# A nanobody against a molybdopterin synthase sulfur carrier subunit

Target, the molybdopterin synthase sulfur carrier subunit from Steinernema: MAAERIEVTVLLFGKAKELAGSDQATVTLDSVISYSDLKKTIFESIEGLAPIKSSCMLAVEQNYLTHDDLEIHLRPTSELAVIPPLSGG

Starting nanobody, numbered sequentially along the chain: EVQLVESGGGVVQPGGSLRLSCAASGSISSIIIMAWYRQAPGKQRELVALIFSNGNTESADSVKGRFTISRVNAKDTVYLQMNSLRPEDTALYYCYMAARRGSRIPEYWGQGTLVTVSS

In silico complex, binder last:
């Protein structure tokens, strides 16, 4: 019925790693979650990342996510990635 | 210890093409990401294109359709094919790799190769 709460590893690269002070973090998430809620939760949970939220993309198991991903299924073994800005301007 | 070495930069006219290459000076196991970044004079470094170890790629909107990142499987080599070059593509281009080593994710940067697009 309700999605379970799980701990998931978030890999941090480039500017995200620099701002967070770590190359990874653990974030507690619903195991079924939308892209917008996932992004909100990650960037609220990891100190330092808020300023770059709008410019970062997310990936799950090396697949890029977009706002069209309304139902993302995660496992404790899932690897999330915060990918620094891809846009030049 | 391990260094990335870029090559292929140069001076080219608008509309021209260049192919950048990057190789590691040693072996890097468990690579997760390979990418190209660029930095124009007076600007911040920006991501141009990225390729995951599973082959998935993404590029900055400003270069989509013109630049293609690729890698040679089983090698620590990444390429950037740059077509339809514009003056605004003038920048120092850096190779980047991130790898898993135990519980850490070390990142490697090259020294850069200069691309100048000018008539």
């Amino acid at each position: 019925m309700a999605a379970e709460r799980i701990e998931v590893t978030v890999l941090l690269f480039g500017k995200a790693k620099e701002l967070a002070g770590s190359d990874q973090a653990t974030v507690t998430l619903d195991s079924v979650i939308s892209y917008s809620d996932l992004k909100k939760t990650i960037f609220e949970s990891i100190e330092g990342l808020a300023p770059i939220k709008s410019s970062c993309m997310l990936a799950v198991e090396q697949n890029y996510l977009t706002h069209d991903d309304l139902e993302i299924h995660l496992r404790p073994t899932s690897e999330l990635a915060v990918i620094p800005p891809l846009s030049g301007g | 210890e391990v260094q990335l070495v870029e090559s292929g930069g140069g001076v080219v006219q608008p509309g021209g093409s260049l192919r950048l290459s990057c190789a590691a000076s040693g072996s890097i196991s468990s690579i997760i990401i390979m990418a190209w970044y660029r930095q124009a004079p007076g600007k911040q470094r920006e991501l141009v294109a990225l390729i995951f170890s599973n082959g998935n790629t993404e590029s900055a909107d400003s270069v989509k359709g013109r630049f293609t990142i690729s890698r040679v499987n089983a090698k620590d080599t990444v390429y950037l094919q740059m077509n339809s070059l514009r003056p605004e593509d003038t920048a120092l281009y850096y190779c980047y790799m991130a790898a898993r080593r135990g519980s850490r994710i070390p990142e490697y940067w090259g020294q850069g190769t200069l691309v100048t697009v000018s008539s």

Every structure and outcome here is a computed prediction, and none comes from an experiment.

## The three binding loops

Step 1. Nanobody I32, in CDR1, only grazes target L11, F13 and Q62. What does I32→L do?

Result: Predicted affinity is essentially unchanged, so the starting design remains the parent, the best so far on which each step builds. L32 settles against target F13, but framework L47 loses target P85.

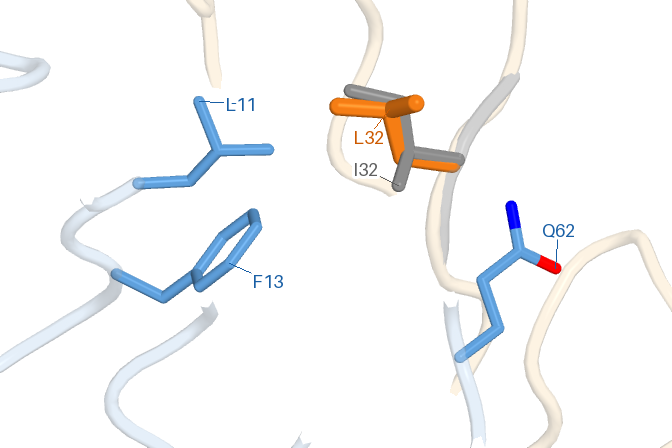
I32→L beside target L11, F13 and Q62, with the old side chain gray, the new one orange and target residues blue. The close-ups each come from a single predicted structure, whose polar contacts are dashed; the text counts only contacts that most of the models share.

Step 2. In CDR2, F52 rests against target A59, Q62, Y64 and I83, while CDR3's R100 forms a salt bridge with target E79. How does F52→L/R100→L fare?

Result: Predicted affinity falls sharply, and no reliable binding arrangement emerges. Losing the ring, the charge or both could be responsible.

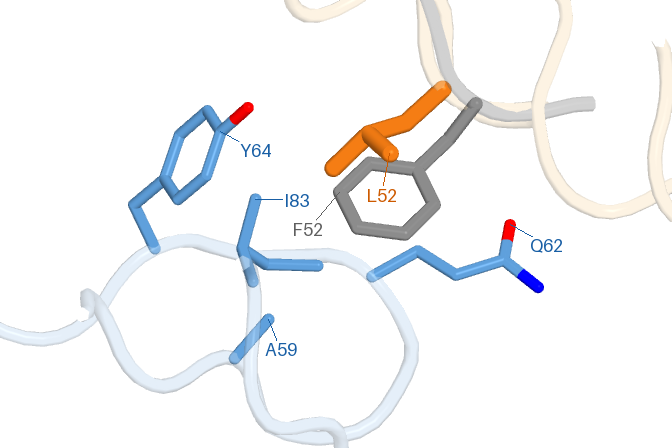
F52→L with target A59, Q62, Y64 and I83.

Step 3. CDR2's E58 lies against target M57 and Y64. What happens when E58→K reverses its charge?

Result: Predicted affinity rises, and K58 joins the parent. Lysine touches the same residues, so the contacts leave the gain unexplained.

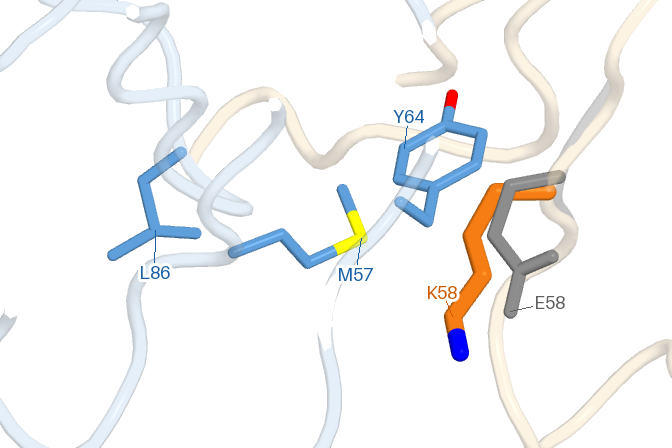
E58→K with target M57, Y64 and L86.

Step 4. Nanobody R100 pairs with target E79. What follows from R100→N?

Result: A steep fall in predicted affinity, with no dependable placement on the target. Asparagine is short and neutral, which suggests that arginine's reach and positive charge matter beside this glutamate.

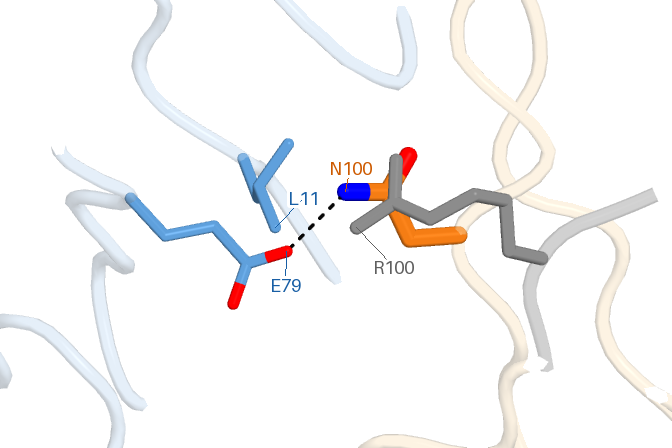
R100→N with target L11 and E79.

Step 5. CDR2's S53 hydrogen-bonds to target Q62, and CDR3's A98 touches target F13. What does S53→L/A98→H bring?

Result: Predicted affinity falls a long way. L53 bonds to target Q62 through its backbone, while H98 bonds to the backbone of target L12 and touches F13 and D23. The nanobody shifts, and its S103 and I105 lose their backbone bonds to target Q24, K17 and D23. Either larger side chain may be pushing it out of register.

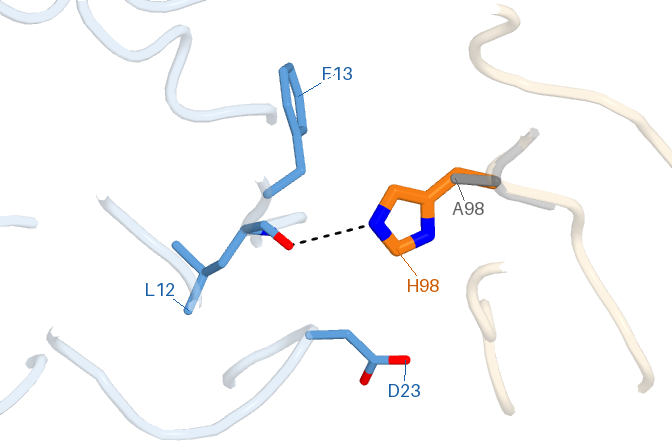
A98→H with target L12, F13 and D23, the old binder laid onto the new pose.

## CDR2 and the patch around target Y64

Step 6. Nanobody F52 covers target A59, Q62, Y64 and I83. How does another ring compare, in F52→H?

Result: Predicted affinity falls. H52 keeps target Q62 and Y64 and adds a hydrogen bond to Y64, but gives up A59 and I83. A polar bond seems poor compensation for leaving those nonpolar residues.

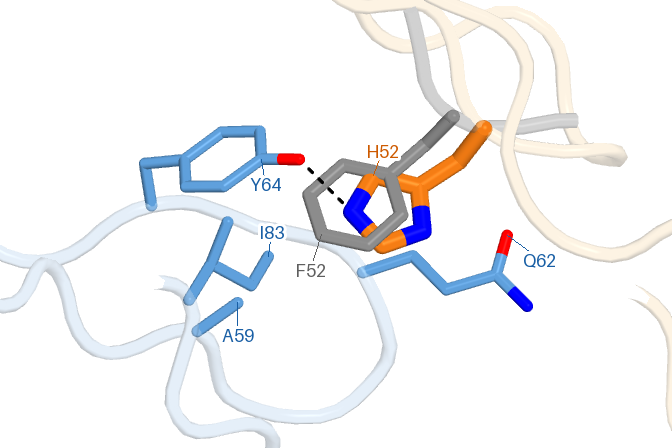
F52→H with target A59, Q62, Y64 and I83.

Step 7. The parent has F52 on that same patch and S53 bonded to target Q62. Where does F52→L/S53→D lead?

Result: To a large fall in predicted affinity. L52 retains only target Y64, D53 bonds to target Q62 through its backbone, and nanobody N56 loses its bond to target N63. Thinner packing probably contributes, though the aspartate may share the blame.

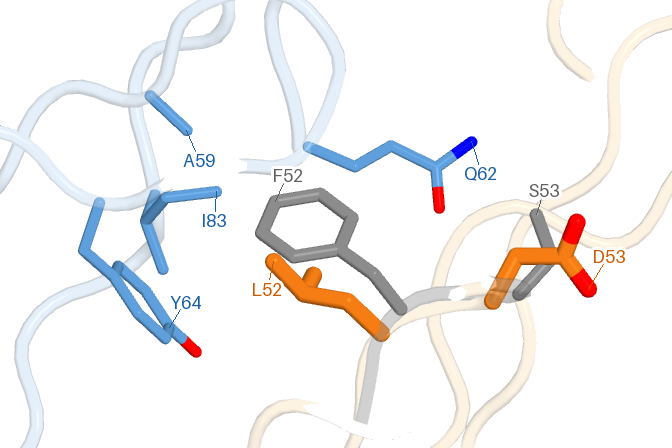
F52→L/S53→D with target A59, Q62, Y64 and I83.

Step 8. Nanobody F52 and K58 both touch target Y64, and K58 also meets M57. What about F52→D/K58→S?

Result: Predicted affinity falls heavily, and the model cannot place the nanobody with confidence. Burying a carboxylate against nonpolar residues is likely costly, but shortening residue 58 could also hurt.

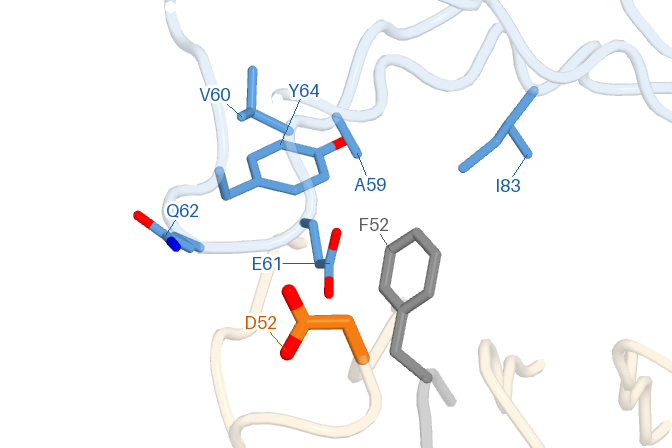
F52→D with target A59, Q62, Y64 and I83.

## Contacts across CDR2 and CDR3

Step 9. Nanobody S53 bonds to target Q62, while Y96 in CDR3 brushes target F13 and G14. What comes of removing both hydroxyls with S53→A/Y96→F?

Result: Predicted affinity rises, and both swaps are kept. A53 holds target Q62 through its backbone, so the serine hydroxyl appears dispensable. F96 makes no steady contact, nanobody I32 gains target L11, and nanobody E107 loses its salt bridge to target K17. These changes neither explain the rise clearly nor credit one swap.

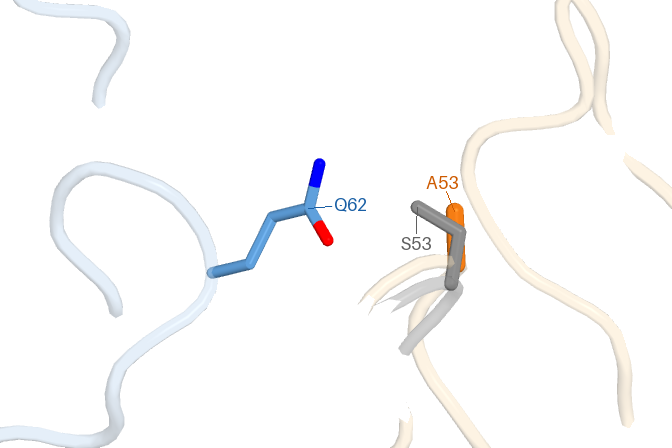
S53→A with target Q62.

Step 10. CDR3's I105 nestles against target L11 and D23, and its backbone bonds to target K17 and D23. What is the effect of I105→W?

Result: Predicted affinity falls drastically, leaving no credible complex. Tryptophan's fused rings may be too broad to fit while the loop keeps its backbone bonds.

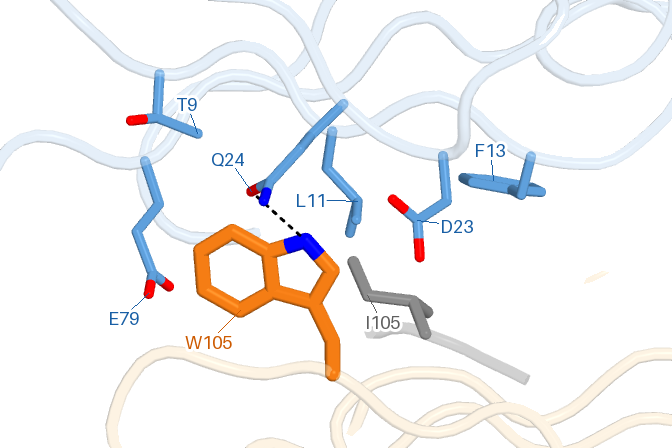
I105→W with target L11, F13, D23, Q24 and E79.

Step 11. Near F52, which sits on the target's Y64 patch, nanobody N56 bonds to target N63 and the backbone of Q62. How does F52→P/N56→D turn out?

Result: The fall in predicted affinity is severe, and the binding mode is uncertain. Proline removes the aromatic surface and may distort CDR2, while aspartate lacks asparagine's side-chain hydrogen-bond donor. Either could matter.

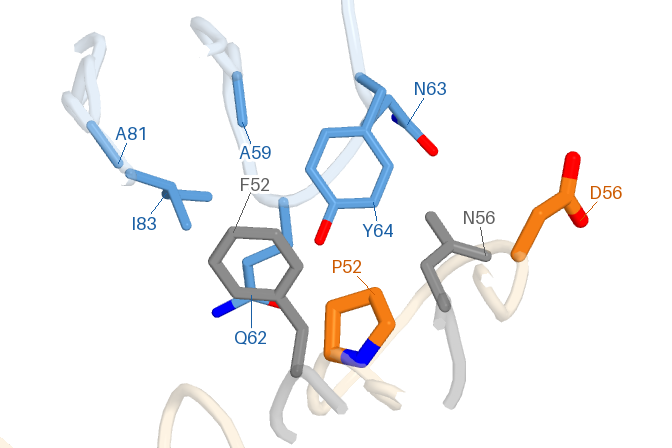
F52→P/N56→D with target A59, Q62, N63, Y64 and I83.

Step 12. CDR2's T57 has only slight contact with target Y64. What does T57→P change?

Result: Predicted affinity rises, and the parent takes on P57. Proline itself still just skims target Y64, but nanobody N56 now leans on that tyrosine and bonds to it through the backbone, and F52 reaches target A81. The rigid residue plausibly holds its neighbours in a favorable shape.

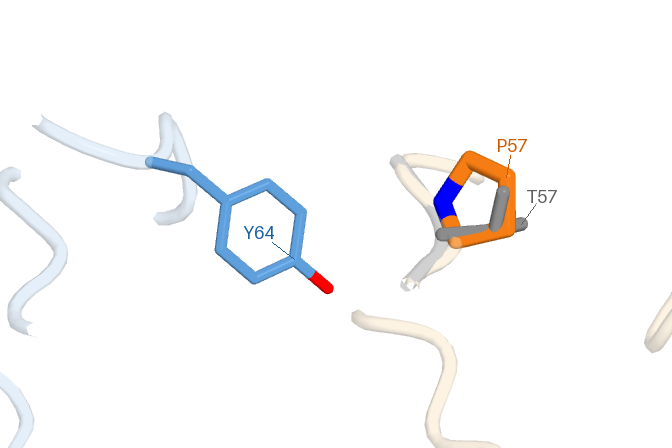
T57→P with target Y64.

Step 13. CDR1's I33 touches target F13, and F52 spans target A59, Q62, Y64, A81 and I83. What happens with I33→E/F52→S?

Result: Predicted affinity falls far below the parent's, with no trustworthy fit. Both swaps put polar groups where hydrophobic ones met the target, a likely cost that cannot be divided between them.

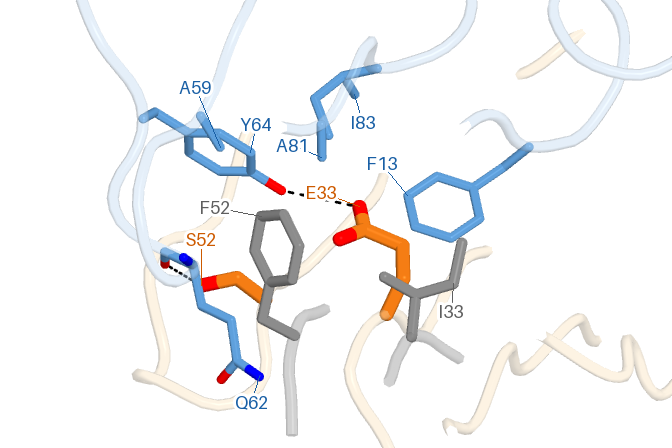
I33→E/F52→S with target F13, A59, Q62, Y64 and I83.

Step 14. Nanobody K58 now lies along target M57, Y64 and L86. What does restoring glutamate, K58→E, do?

Result: Predicted affinity holds about level, and the parent keeps K58. E58 touches target M57 and Y64 but not L86. Lysine's advantage in step 3 apparently depends on the surrounding sequence, so a firm charge preference is doubtful.

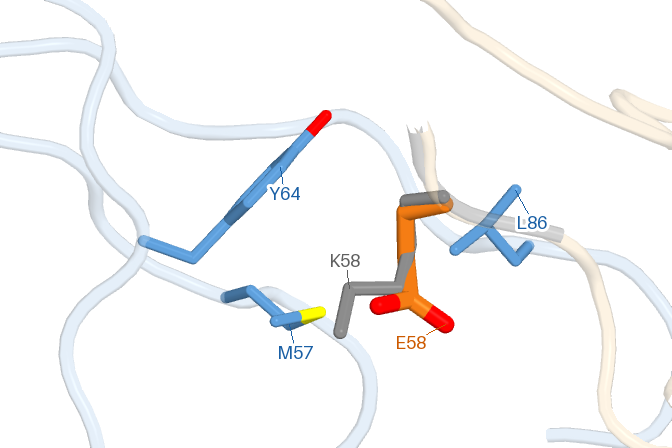
K58→E with target M57, Y64 and L86.

Step 15. Nanobody A98 touches target F13, while I105 contacts target L11 and D23, with backbone bonds to K17 and D23. How does A98→V/I105→Y compare?

Result: Predicted affinity rises, and both swaps go forward. V98 stays on target F13, joined by nanobody F96. Y105 keeps target L11 and D23, extends to Q24 and E79, and hydrogen-bonds to E79. Its backbone bond to target K17 goes, as does nanobody S103's to Q24. Tyrosine's single ring and hydroxyl may suit this partly polar site better than tryptophan does, though valine could account for the gain.

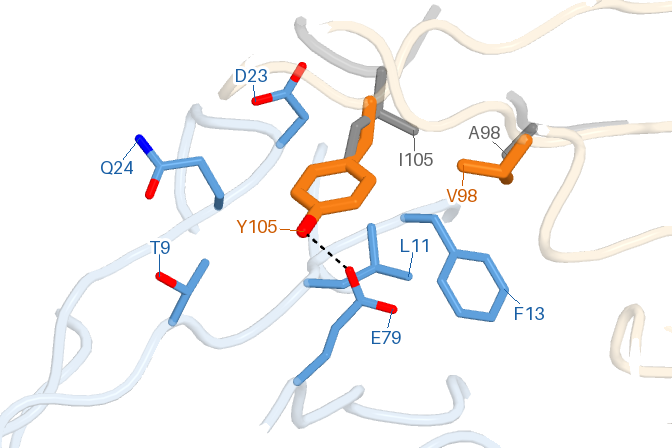
A98→V/I105→Y with target L11, F13, D23, Q24 and E79.

Step 16. Nanobody F52 contacts target A59, Q62, Y64 and I83. What does F52→L do on its own?

Result: Predicted affinity falls, and F52 stays. L52 keeps target Q62, Y64 and I83 but misses A59, and nanobody A53 and N54 lose hydrogen bonds to Q62. The flat ring probably both fills the patch and positions the loop.

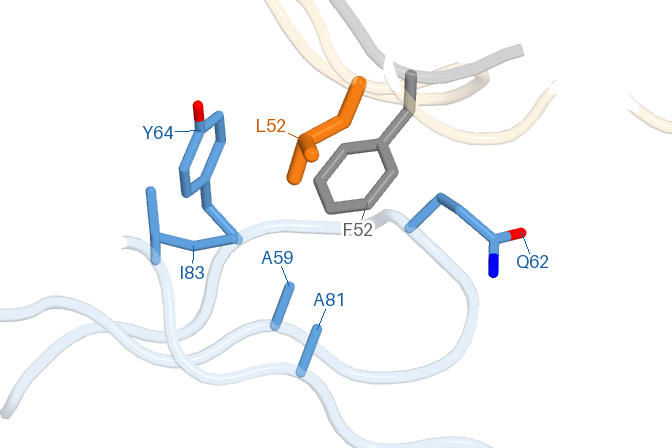
F52→L with target A59, Q62, Y64, A81 and I83.

## The whole interface

The best design comes from step 15 and carries S53→A/T57→P/E58→K/Y96→F/A98→V/I105→Y. Its predicted affinity is far above the starting nanobody's, and its interface is modelled with confidence.

Final sequence: EVQLVESGGGVVQPGGSLRLSCAASGSISSIIIMAWYRQAPGKQRELVALIFANGNPKSADSVKGRFTISRVNAKDTVYLQMNSLRPEDTALYYCFMVARRGSRYPEYWGQGTLVTVSS

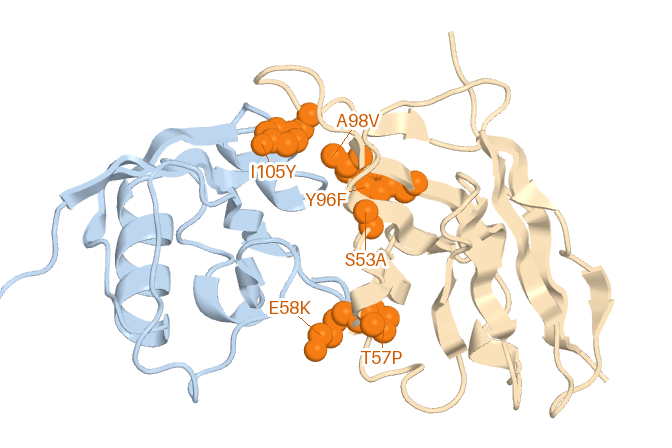
The final complex, with the target pale blue, the nanobody pale orange and side chains that differ from the start as orange spheres.

In CDR2, the predictions favor phenylalanine at 52, covering target A59, Q62, Y64 and I83. Every design replacing it does worse, including those with histidine or leucine as the only swap. Around it, they favor a small residue at 53, proline at 57, and the retained N54 and N56, which bond to the target's Q62–Y64 loop. Lysine or glutamate can serve at 58.

Target F13 is met by hydrophobic side chains, the nanobody's I33, F96 and V98. The rest of CDR3 supplies complementary charges: R100 for target E79, R104 for D23 and E107 for K17, although only R100 is tested by a swap. At 105, tyrosine is favored in combination with V98.

The predictions argue against smaller or polar residues at 52, uncharged replacements for R100, tryptophan at 105, and the pairing of leucine at 53 with histidine at 98.